The target is the HicB-like antitoxin of toxin-antitoxin system domain-containing protein from an Acidobacteriota bacterium.

Target sequence: MQLHAVQVPVSAPVLVECIFWPEDDAWKGASQELSLSVHGSNFEETKRNMEAALQIYIQSVLHNHKTRQRKRD

Starting nanobody, numbered sequentially along the chain: EVQLVESGGRLVRTGGSLRLSCAASGDTFSIYIVGWFRQAPGKEREVVAEINWSDGSTTHADFVKGRFTISRDNAKNTVYLQMNSLKPEDTAVYYCAALLRKRSGFYIFHWGQGTQVTVSS

In silico complex, binder last:
Amino acid sequence: MQLHAVQVPVSAPVLVECIFWPEDDAWKGASQELSLSVHGSNFEETKRNMEAALQIYIQSVLHNHKTRQRKRD
Amino acid sequence: EVQLVESGGRLVRTGGSLRLSCAASGDTFSIYIVGWFRQAPGKEREVVAEINWSDGSTTHADFVKGRFTISRDNAKNTVYLQMNSLKPEDTAVYYCAALLRKRSGFYIFHWGQGTQVTVSS
């Protein structure tokens, strides 16, 4: 018997509530739930920056789960 | 804050190799994750690869798996993207980005300025 260790990709839509506002000569965006903030020069750029930040933040959630299991909390 | 400076982008032929660098300075103690993104003409930015700063674990997008490798040099606060078996569809501006985790528990995201990679037939 051979064990087959493979990586299984997952794709699921995730909706995150964010707020955006102008501040000084720029824009800010934040997710209060995730304590995550971004900035940009206009609303659309700031929204795209939030999307990018959320993509890499989600990977950190998985990593934290793996490390929590190893530390036996 | 943190400053990110990409370098190494240039014109290469199909099948060639290239290594991009992203040098971080400033508040590098707060770096949590560094990623490479790319934006081809007329397309949205997409994540290419990520590296977790605490343990060095990496993730690569499926479309670059086996061809690109993200790595880091902790002593220089530098992240690399080794790009092998390059194809014309890899032509894009490549951006380094960092997610910082502050002591207060807040996350802050930063882009670099980008470096152009062009792959010719």
């Amino acid at each position: 018997m051979q064990l087959h260790a493979v990586q299984v990709p997952v794709s699921a839509p995730v909706l995150v509530e964010c707020i955006f506002w102008p501040e000084d000569d720029a824009w800010k965006g934040a997710s209060q739930e995730l304590s995550l903030s971004v900035h940009g020069s206009n609303f659309e750029e700031t929204k795209r920056n939030m999307e990018a930040a959320l993509q890499i933040y989600i990977q950190s959630v998985l990593h934290n789960h793996k490390t929590r299991q190893r530390k036996r909390d | 804050e943190v400053q990110l400076v990409e370098s190494g982008g240039r014109l290469v032929r199909t099948g060639g190799s290239l290594r991009l660098s992203c040098a971080a300075s400033g508040d590098t103690f707060s770096i949590y994750i560094v990623g490479w993104f790319r934006q081809a003409p007329g397309k949205e930015r997409e994540v290419v690869a990520e590296i977790n700063w605490s343990d060095g674990s990496t993730t690569h997008a499926d479309f670059v798996k086996g061809r690109f490798t993200i790595s880091r040099d902790n002593a220089k606060n530098t992240v690399y993207l080794q790009m092998n078996s390059l194809k014309p569809e890899d032509t894009a501006v490549y951006y380094c980005a960092a997610l910082l985790r502050k002591r207060s528990g807040f996350y802050i995201f930063h882009w670099g300025q980008g470096t152009q990679v062009t792959v010719s037939s």

All structures and binding changes here come from computation on predicted interfaces, and none is measured.

The first step changes glutamate 50 to glutamine in the binder's CDR2, and the modelled complex shows improved binding. Glu50 only rests against Ile56 on the target helix. Gln50 keeps that contact, hydrogen-bonds to the Ile56 backbone and reaches target Gln59, which binder Thr59 now meets too. The two side chains are nearly the same shape, so the likely advantage is that a neutral group is easier to bury beside a hydrophobic residue than a carboxylate. This variant becomes the parent sequence, on which the next mutation is made.

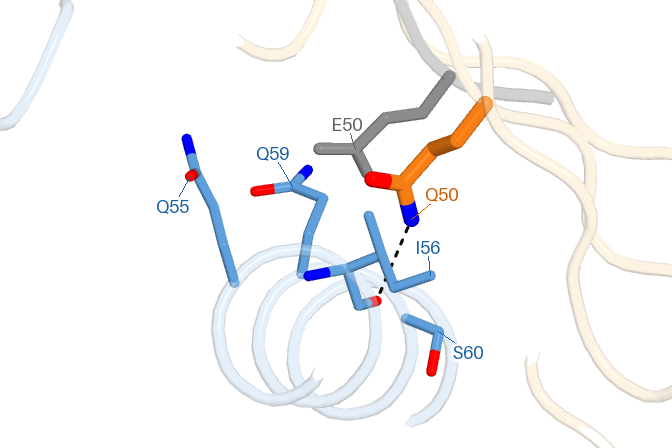
Glutamate 50 to glutamine, with the old side chain in gray, the new one in orange, and target Gln55, Ile56, Gln59 and Ser60 in blue. In every panel, a dashed line is a polar contact in that particular model; only those that persist from model to model count as bonds in the text.

Tyrosine 107 to leucine, in CDR3, is predicted to enhance affinity. With either residue, the main chain pairs with Ser35 and Ser37 of a target strand while the side chain lies against target Leu36 and Tyr57. Leucine adds a hydrogen bond from its backbone to Ser37, and binder Leu99 and Phe106 pick up target Ile56 and Leu36, respectively. The smaller hydrophobe may let the loop settle more closely between strand and helix. Leu107 is carried forward.

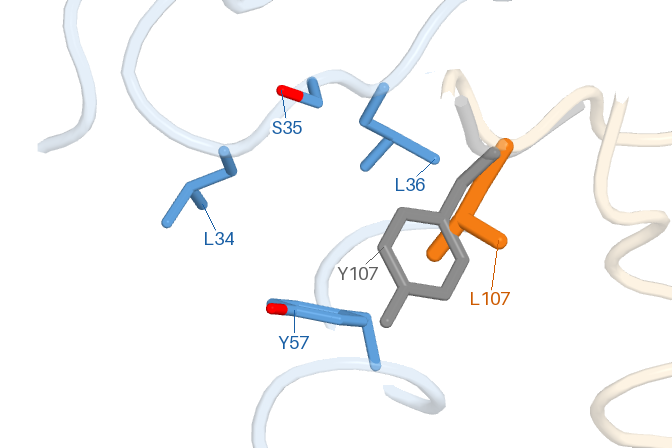
Tyrosine 107 to leucine, beside target Leu34, Ser35, Leu36 and Tyr57.

If the binder takes on phenylalanine 109 to isoleucine, also in CDR3, its engagement is expected to be severely impaired. Phe109 pairs its backbone with target Ser37, and its ring spans from Val38 on the target strand to Ala52, Ala53 and Ile56 on the helix. The variant cannot be placed reliably on the target, so there are no new contacts to inspect. Hydrophobicity alone seems insufficient here, and branching at the beta carbon may be a poor fit.

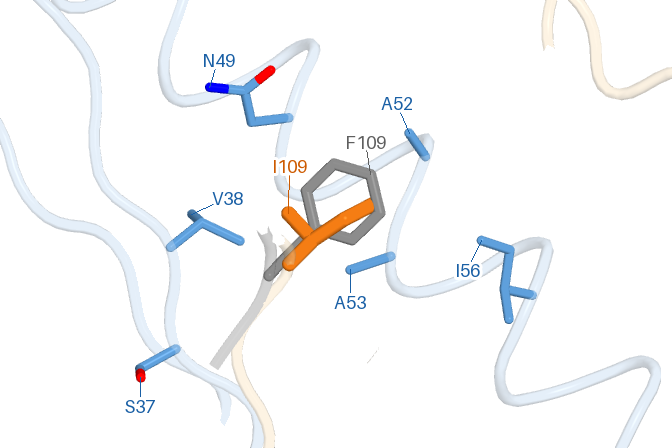
Phenylalanine 109 to isoleucine, among target Val38, Ala52, Ala53 and Ile56.

With phenylalanine 109 to histidine, predicted binding moves sharply downward. Again no dependable complex emerges. Histidine keeps a flat ring, but a smaller and more polar one, whose nitrogens would probably find few partners among the target's valine, alanine and isoleucine side chains. The parent sequence keeps Phe109.

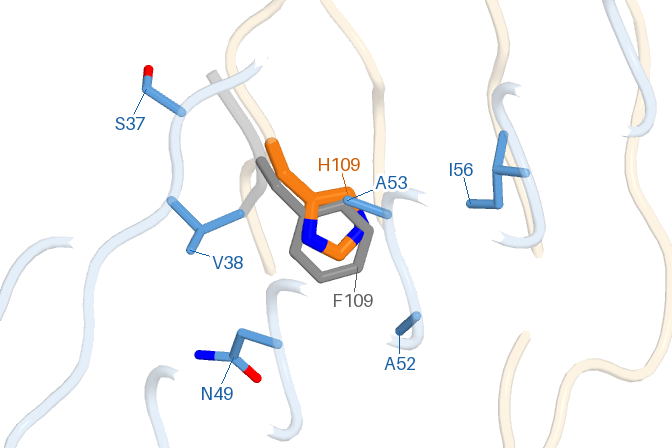
Phenylalanine 109 to histidine, with target Ser37, Val38, Ala53 and Ile56 nearby.

Much weaker binding is computed for leucine 99 to glycine in CDR3. Leu99 lies against target Ile56 and Tyr57, whereas glycine holds no lasting contact. Binder Tyr32 also loses target Tyr57, and binder Gln50 and Thr59 both lose target Gln59; a new hydrogen bond from framework Arg45 to target Asn49 does not compensate. Removing the side chain presumably leaves a gap over the helix and loosens the loop, and the mutation is dropped.

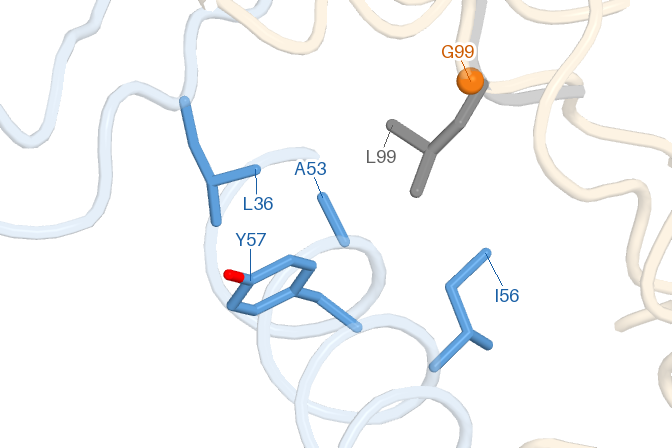
Leucine 99 to glycine, facing target Leu36, Ala53, Ile56 and Tyr57.

Following mutation of phenylalanine 109 to glutamate, the model shows greatly impaired binding. No trustworthy arrangement of the two proteins results, so the explanation rests on chemistry. A carboxylate would have to shed its water to occupy the largely nonpolar patch that the ring covers, probably at considerable cost. The parent sequence stands.

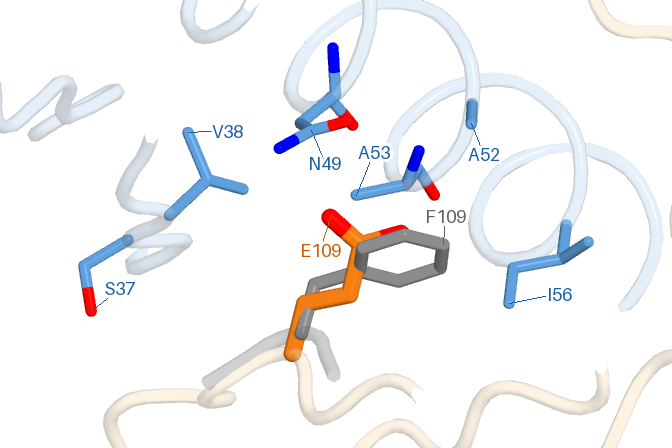
Phenylalanine 109 to glutamate, near target Val38, Asn49, Ala52 and Ile56.

Glutamine 50 to glutamate, which restores the starting residue with Leu107 now present, is predicted to reduce affinity. The side chain still touches target Ile56, but gives up the hydrogen bond to its backbone and the contact with target Gln59. Binder Thr59, Leu99 and Phe106 lose target Gln59, Ile56 and Leu36, respectively. This agrees with the first step in suggesting that a negative charge is unwelcome here, and Gln50 stays.

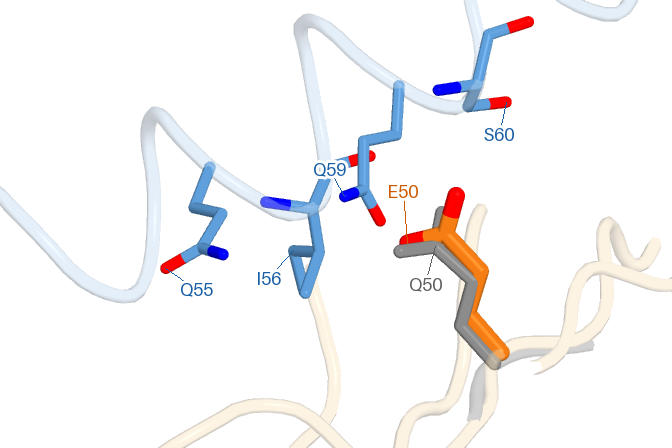
Glutamine 50 to glutamate, alongside target Gln55, Ile56, Gln59 and Ser60.

Changing isoleucine 108 to histidine in CDR3 is expected to enhance the binder's engagement. Ile108 only grazes target Ser37, while the histidine ring sits against it. Binder Phe106 loses its own contact with Ser37, and Leu107 loses its extra hydrogen bond there, although the main-chain pairing survives. A flat, polar ring plausibly suits a serine surface better than a branched hydrocarbon does. His108 joins Gln50 and Leu107 in the parent sequence.

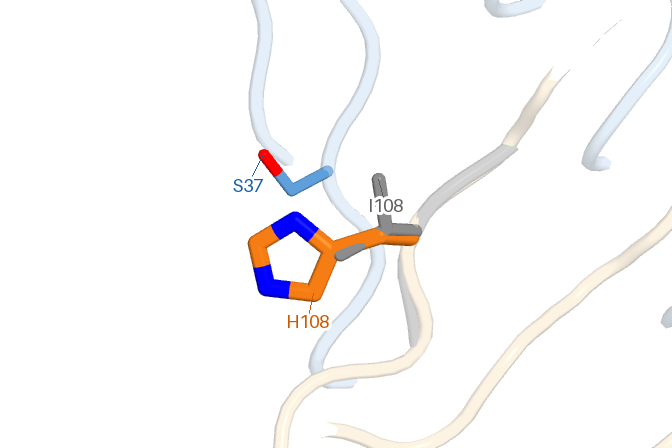
Isoleucine 108 to histidine, next to target Ser37.

On this background, phenylalanine 109 to asparagine sends predicted binding steeply downward. Asn109 retains the backbone pairing with target Ser37 and contacts with Val38 and Ala53, but no longer reaches Asn49, Ala52 or Ile56. Binder Tyr32, Val47 and Thr59 also lose contacts along the target helix. Hydrogen bonds appear from binder Arg45 and His108, yet they apparently cannot make up for replacing a large hydrophobe with a short amide. The mutation is not kept.

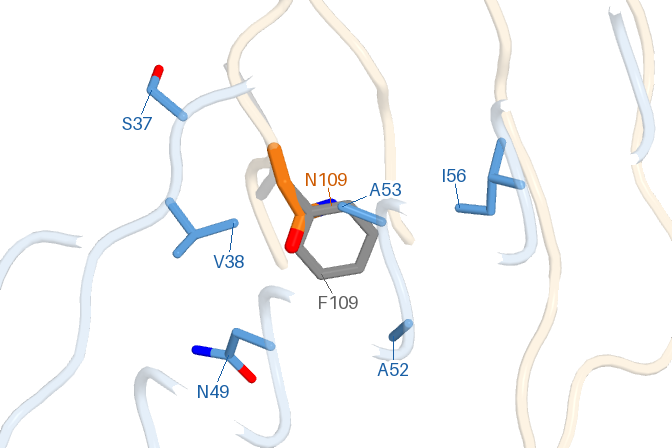
Phenylalanine 109 to asparagine, among target Val38, Asn49, Ala52, Ala53 and Ile56.

For histidine 108 to valine, the computed result is weaker binding. Valine makes only glancing contact with target Ser37, much as isoleucine does. The Ser37 contacts of binder Phe106 and Leu107 return, while binder Leu99 loses target Leu36 and Phe109 loses target Asn49. Both beta-branched residues therefore trail histidine, which supports the idea that its ring fits this part of the strand better. His108 remains.

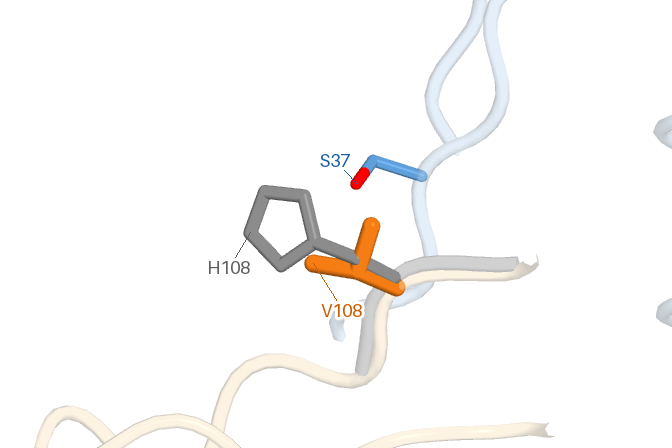
Histidine 108 to valine, beside target Ser37.

After phenylalanine 109 to leucine, the modelled complex shows essentially unchanged binding. Leu109 keeps the pairing with target Ser37 and touches Val38, Asn49 and Ala53, though not Ala52 or Ile56. Nearby, binder His108 gains hydrogen bonds to target Ser37 and Phe106 reaches target Gln32. Since asparagine also loses Ala52 and Ile56, contacts alone explain the difference poorly. Leucine probably serves because, like phenylalanine, it is nonpolar and branches only at the gamma carbon. With no clear gain, the parent sequence retains Phe109.

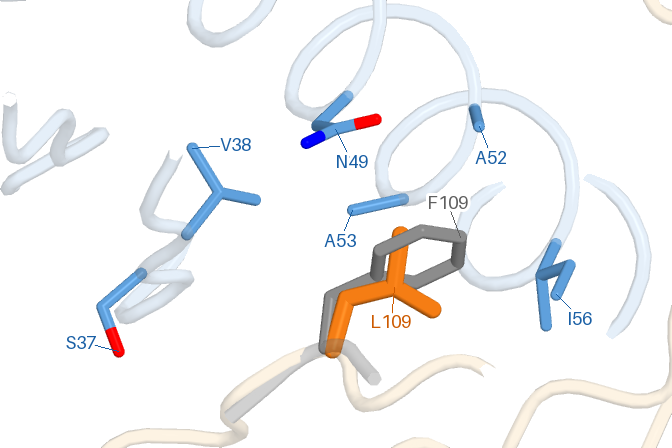
Phenylalanine 109 to leucine, with target Ser37, Val38, Asn49 and Ala53 around it.

Should the binder take on phenylalanine 109 to valine, its engagement is predicted to be badly impaired. The ring's bridge from strand to helix gives way to a variant with no convincing binding mode. Valine shares isoleucine's beta branch and is shorter still, strengthening the inference that the nonpolar bulk must sit farther from the backbone. It is not carried forward.

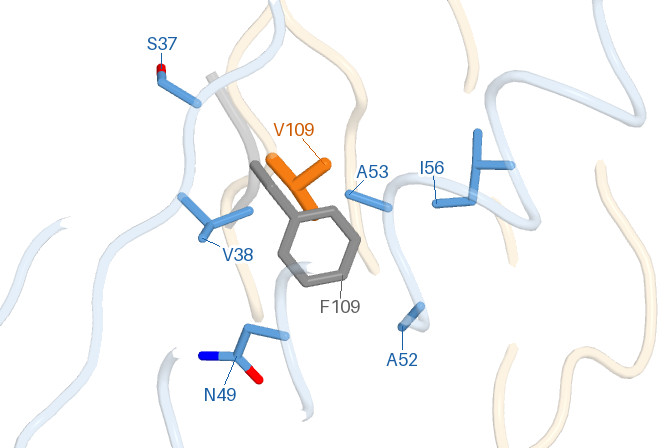
Phenylalanine 109 to valine, facing target Val38, Ala52, Ala53 and Ile56.

Glutamine 50 to isoleucine moves predicted binding in no clear direction. Ile50 cannot make the side-chain hydrogen bond to the backbone of target Ile56, but still lies against both Ile56 and Gln59. Binder Thr59 shifts from target Gln59 to His63. The hydrogen bond thus looks dispensable, or at least replaceable by hydrophobic packing. What glutamine and isoleucine share, unlike glutamate, is neutrality and contact with Gln59. The parent sequence is unchanged.

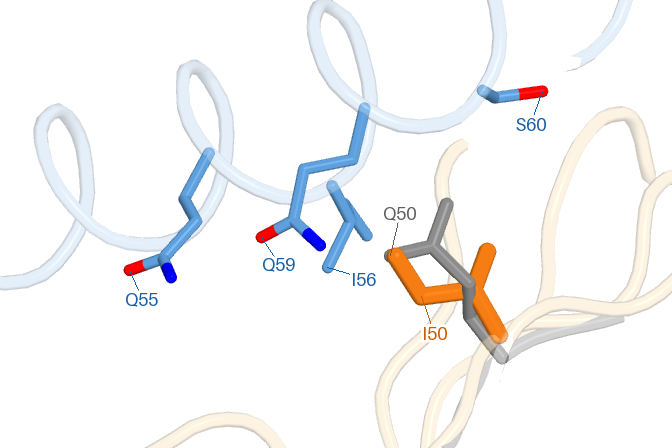
Glutamine 50 to isoleucine, near target Gln55, Ile56, Gln59 and Ser60.

Binding is computed to be about the same for leucine 99 to histidine. His99 preserves leucine's contacts with target Leu36, Ile56 and Tyr57, and adds Ala53, including a hydrogen bond to its backbone. Elsewhere, binder His108 trades packing against target Ser37 for a hydrogen bond, and Phe109 loses target Asn49. Set beside glycine, this suggests that filling the space matters more than being strictly aliphatic. Leu99 is retained.

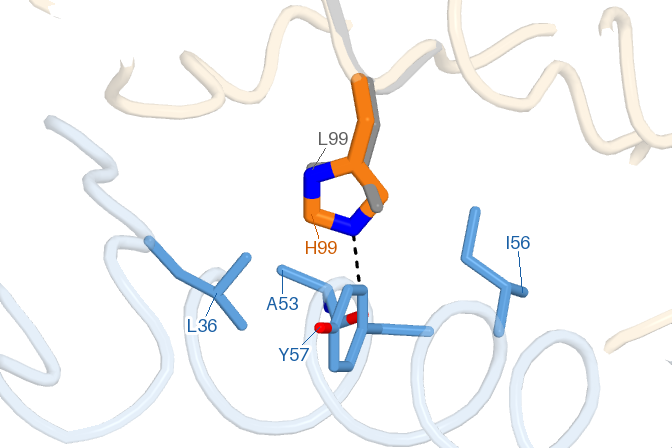
Leucine 99 to histidine, among target Leu36, Ala53, Ile56 and Tyr57.

Following phenylalanine 106 to serine in CDR3, the predicted complex shows impaired binding. The ring covers Ser35 and Leu36 on the target strand, whereas serine just brushes Ser35. Binder Leu99 also comes away from target Leu36 and Ile56, and His108 exchanges its packing against target Ser37 for a hydrogen bond. Phe106 may therefore both cover the strand and help seat the rest of the loop, and it stays in the parent sequence.

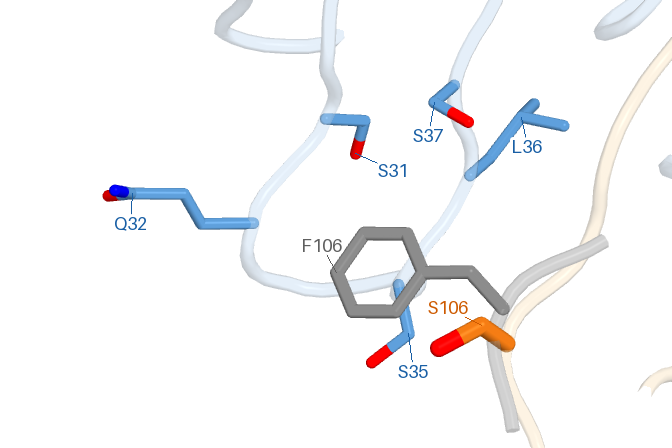
Phenylalanine 106 to serine, alongside target Gln32, Ser35, Leu36 and Ser37.

Phenylalanine 109 to glutamate, this time with His108 present, is predicted to reduce affinity greatly. Here the complex can be modelled, and it resembles the asparagine variant. Glu109 holds the pairing with target Ser37 and touches Val38 and Ala53, but loses Asn49, Ala52 and Ile56. Binder Tyr32, Val47 and Thr59 lose target Tyr57, Gln55 and Gln59, respectively. Backbone pairing seems unable to rescue a charged side chain on this patch, and the mutation is discarded.

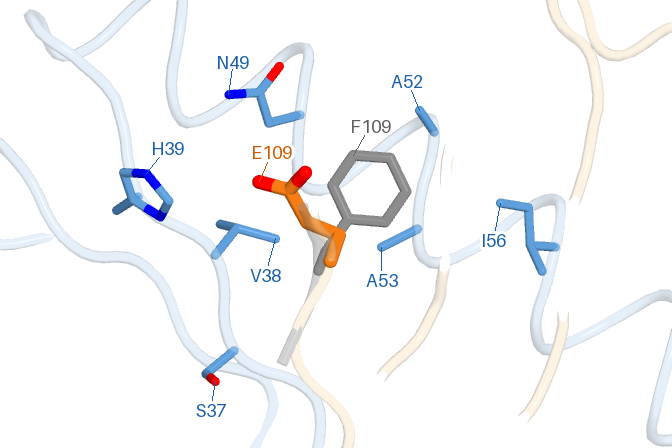
Phenylalanine 109 to glutamate, with target Ser37, Val38, His39, Ala53 and Ile56 nearby.

The best design of the series carries glutamate 50 to glutamine, tyrosine 107 to leucine and isoleucine 108 to histidine. It is predicted to bind far better than the starting nanobody, through a confidently modelled interface.

Its sequence: EVQLVESGGRLVRTGGSLRLSCAASGDTFSIYIVGWFRQAPGKEREVVAQINWSDGSTTHADFVKGRFTISRDNAKNTVYLQMNSLKPEDTAVYYCAALLRKRSGFLHFHWGQGTQVTVSS

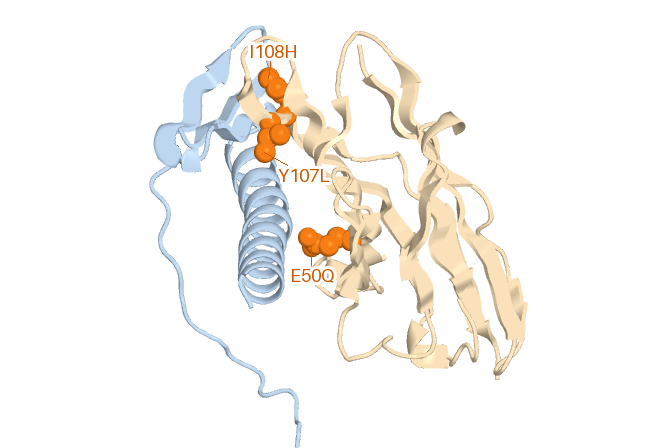
The whole final complex, with the target in pale blue, the binder in pale orange and the side chains that differ from the start as orange spheres.

Against this target, the predictions favor a CDR3 that pairs its backbone with strand residues Ser35 and Ser37, through binder positions 107 and 109, while its side chains fill the nonpolar surface between strand and helix. Position 109 is the most demanding of those varied. It calls for phenylalanine or leucine, and the beta-branched, polar and charged replacements tried there all carry large predicted penalties. Along the same loop, the model prefers phenylalanine to serine at 106, leucine to tyrosine at 107, and histidine to isoleucine or valine at 108.

Over the target helix, the predictions favor enough bulk at binder position 99 to reach target Ile56 and Tyr57, with leucine or histidine acceptable and glycine to be avoided. At binder position 50 they favor a neutral residue, glutamine or isoleucine, over glutamate. Binder Tyr32, Ile33, Phe37, Val47, Ser57, Thr59 and Trp111 complete the modelled interface from target Asn49 to His63, but none is mutated here, so their preferences remain open.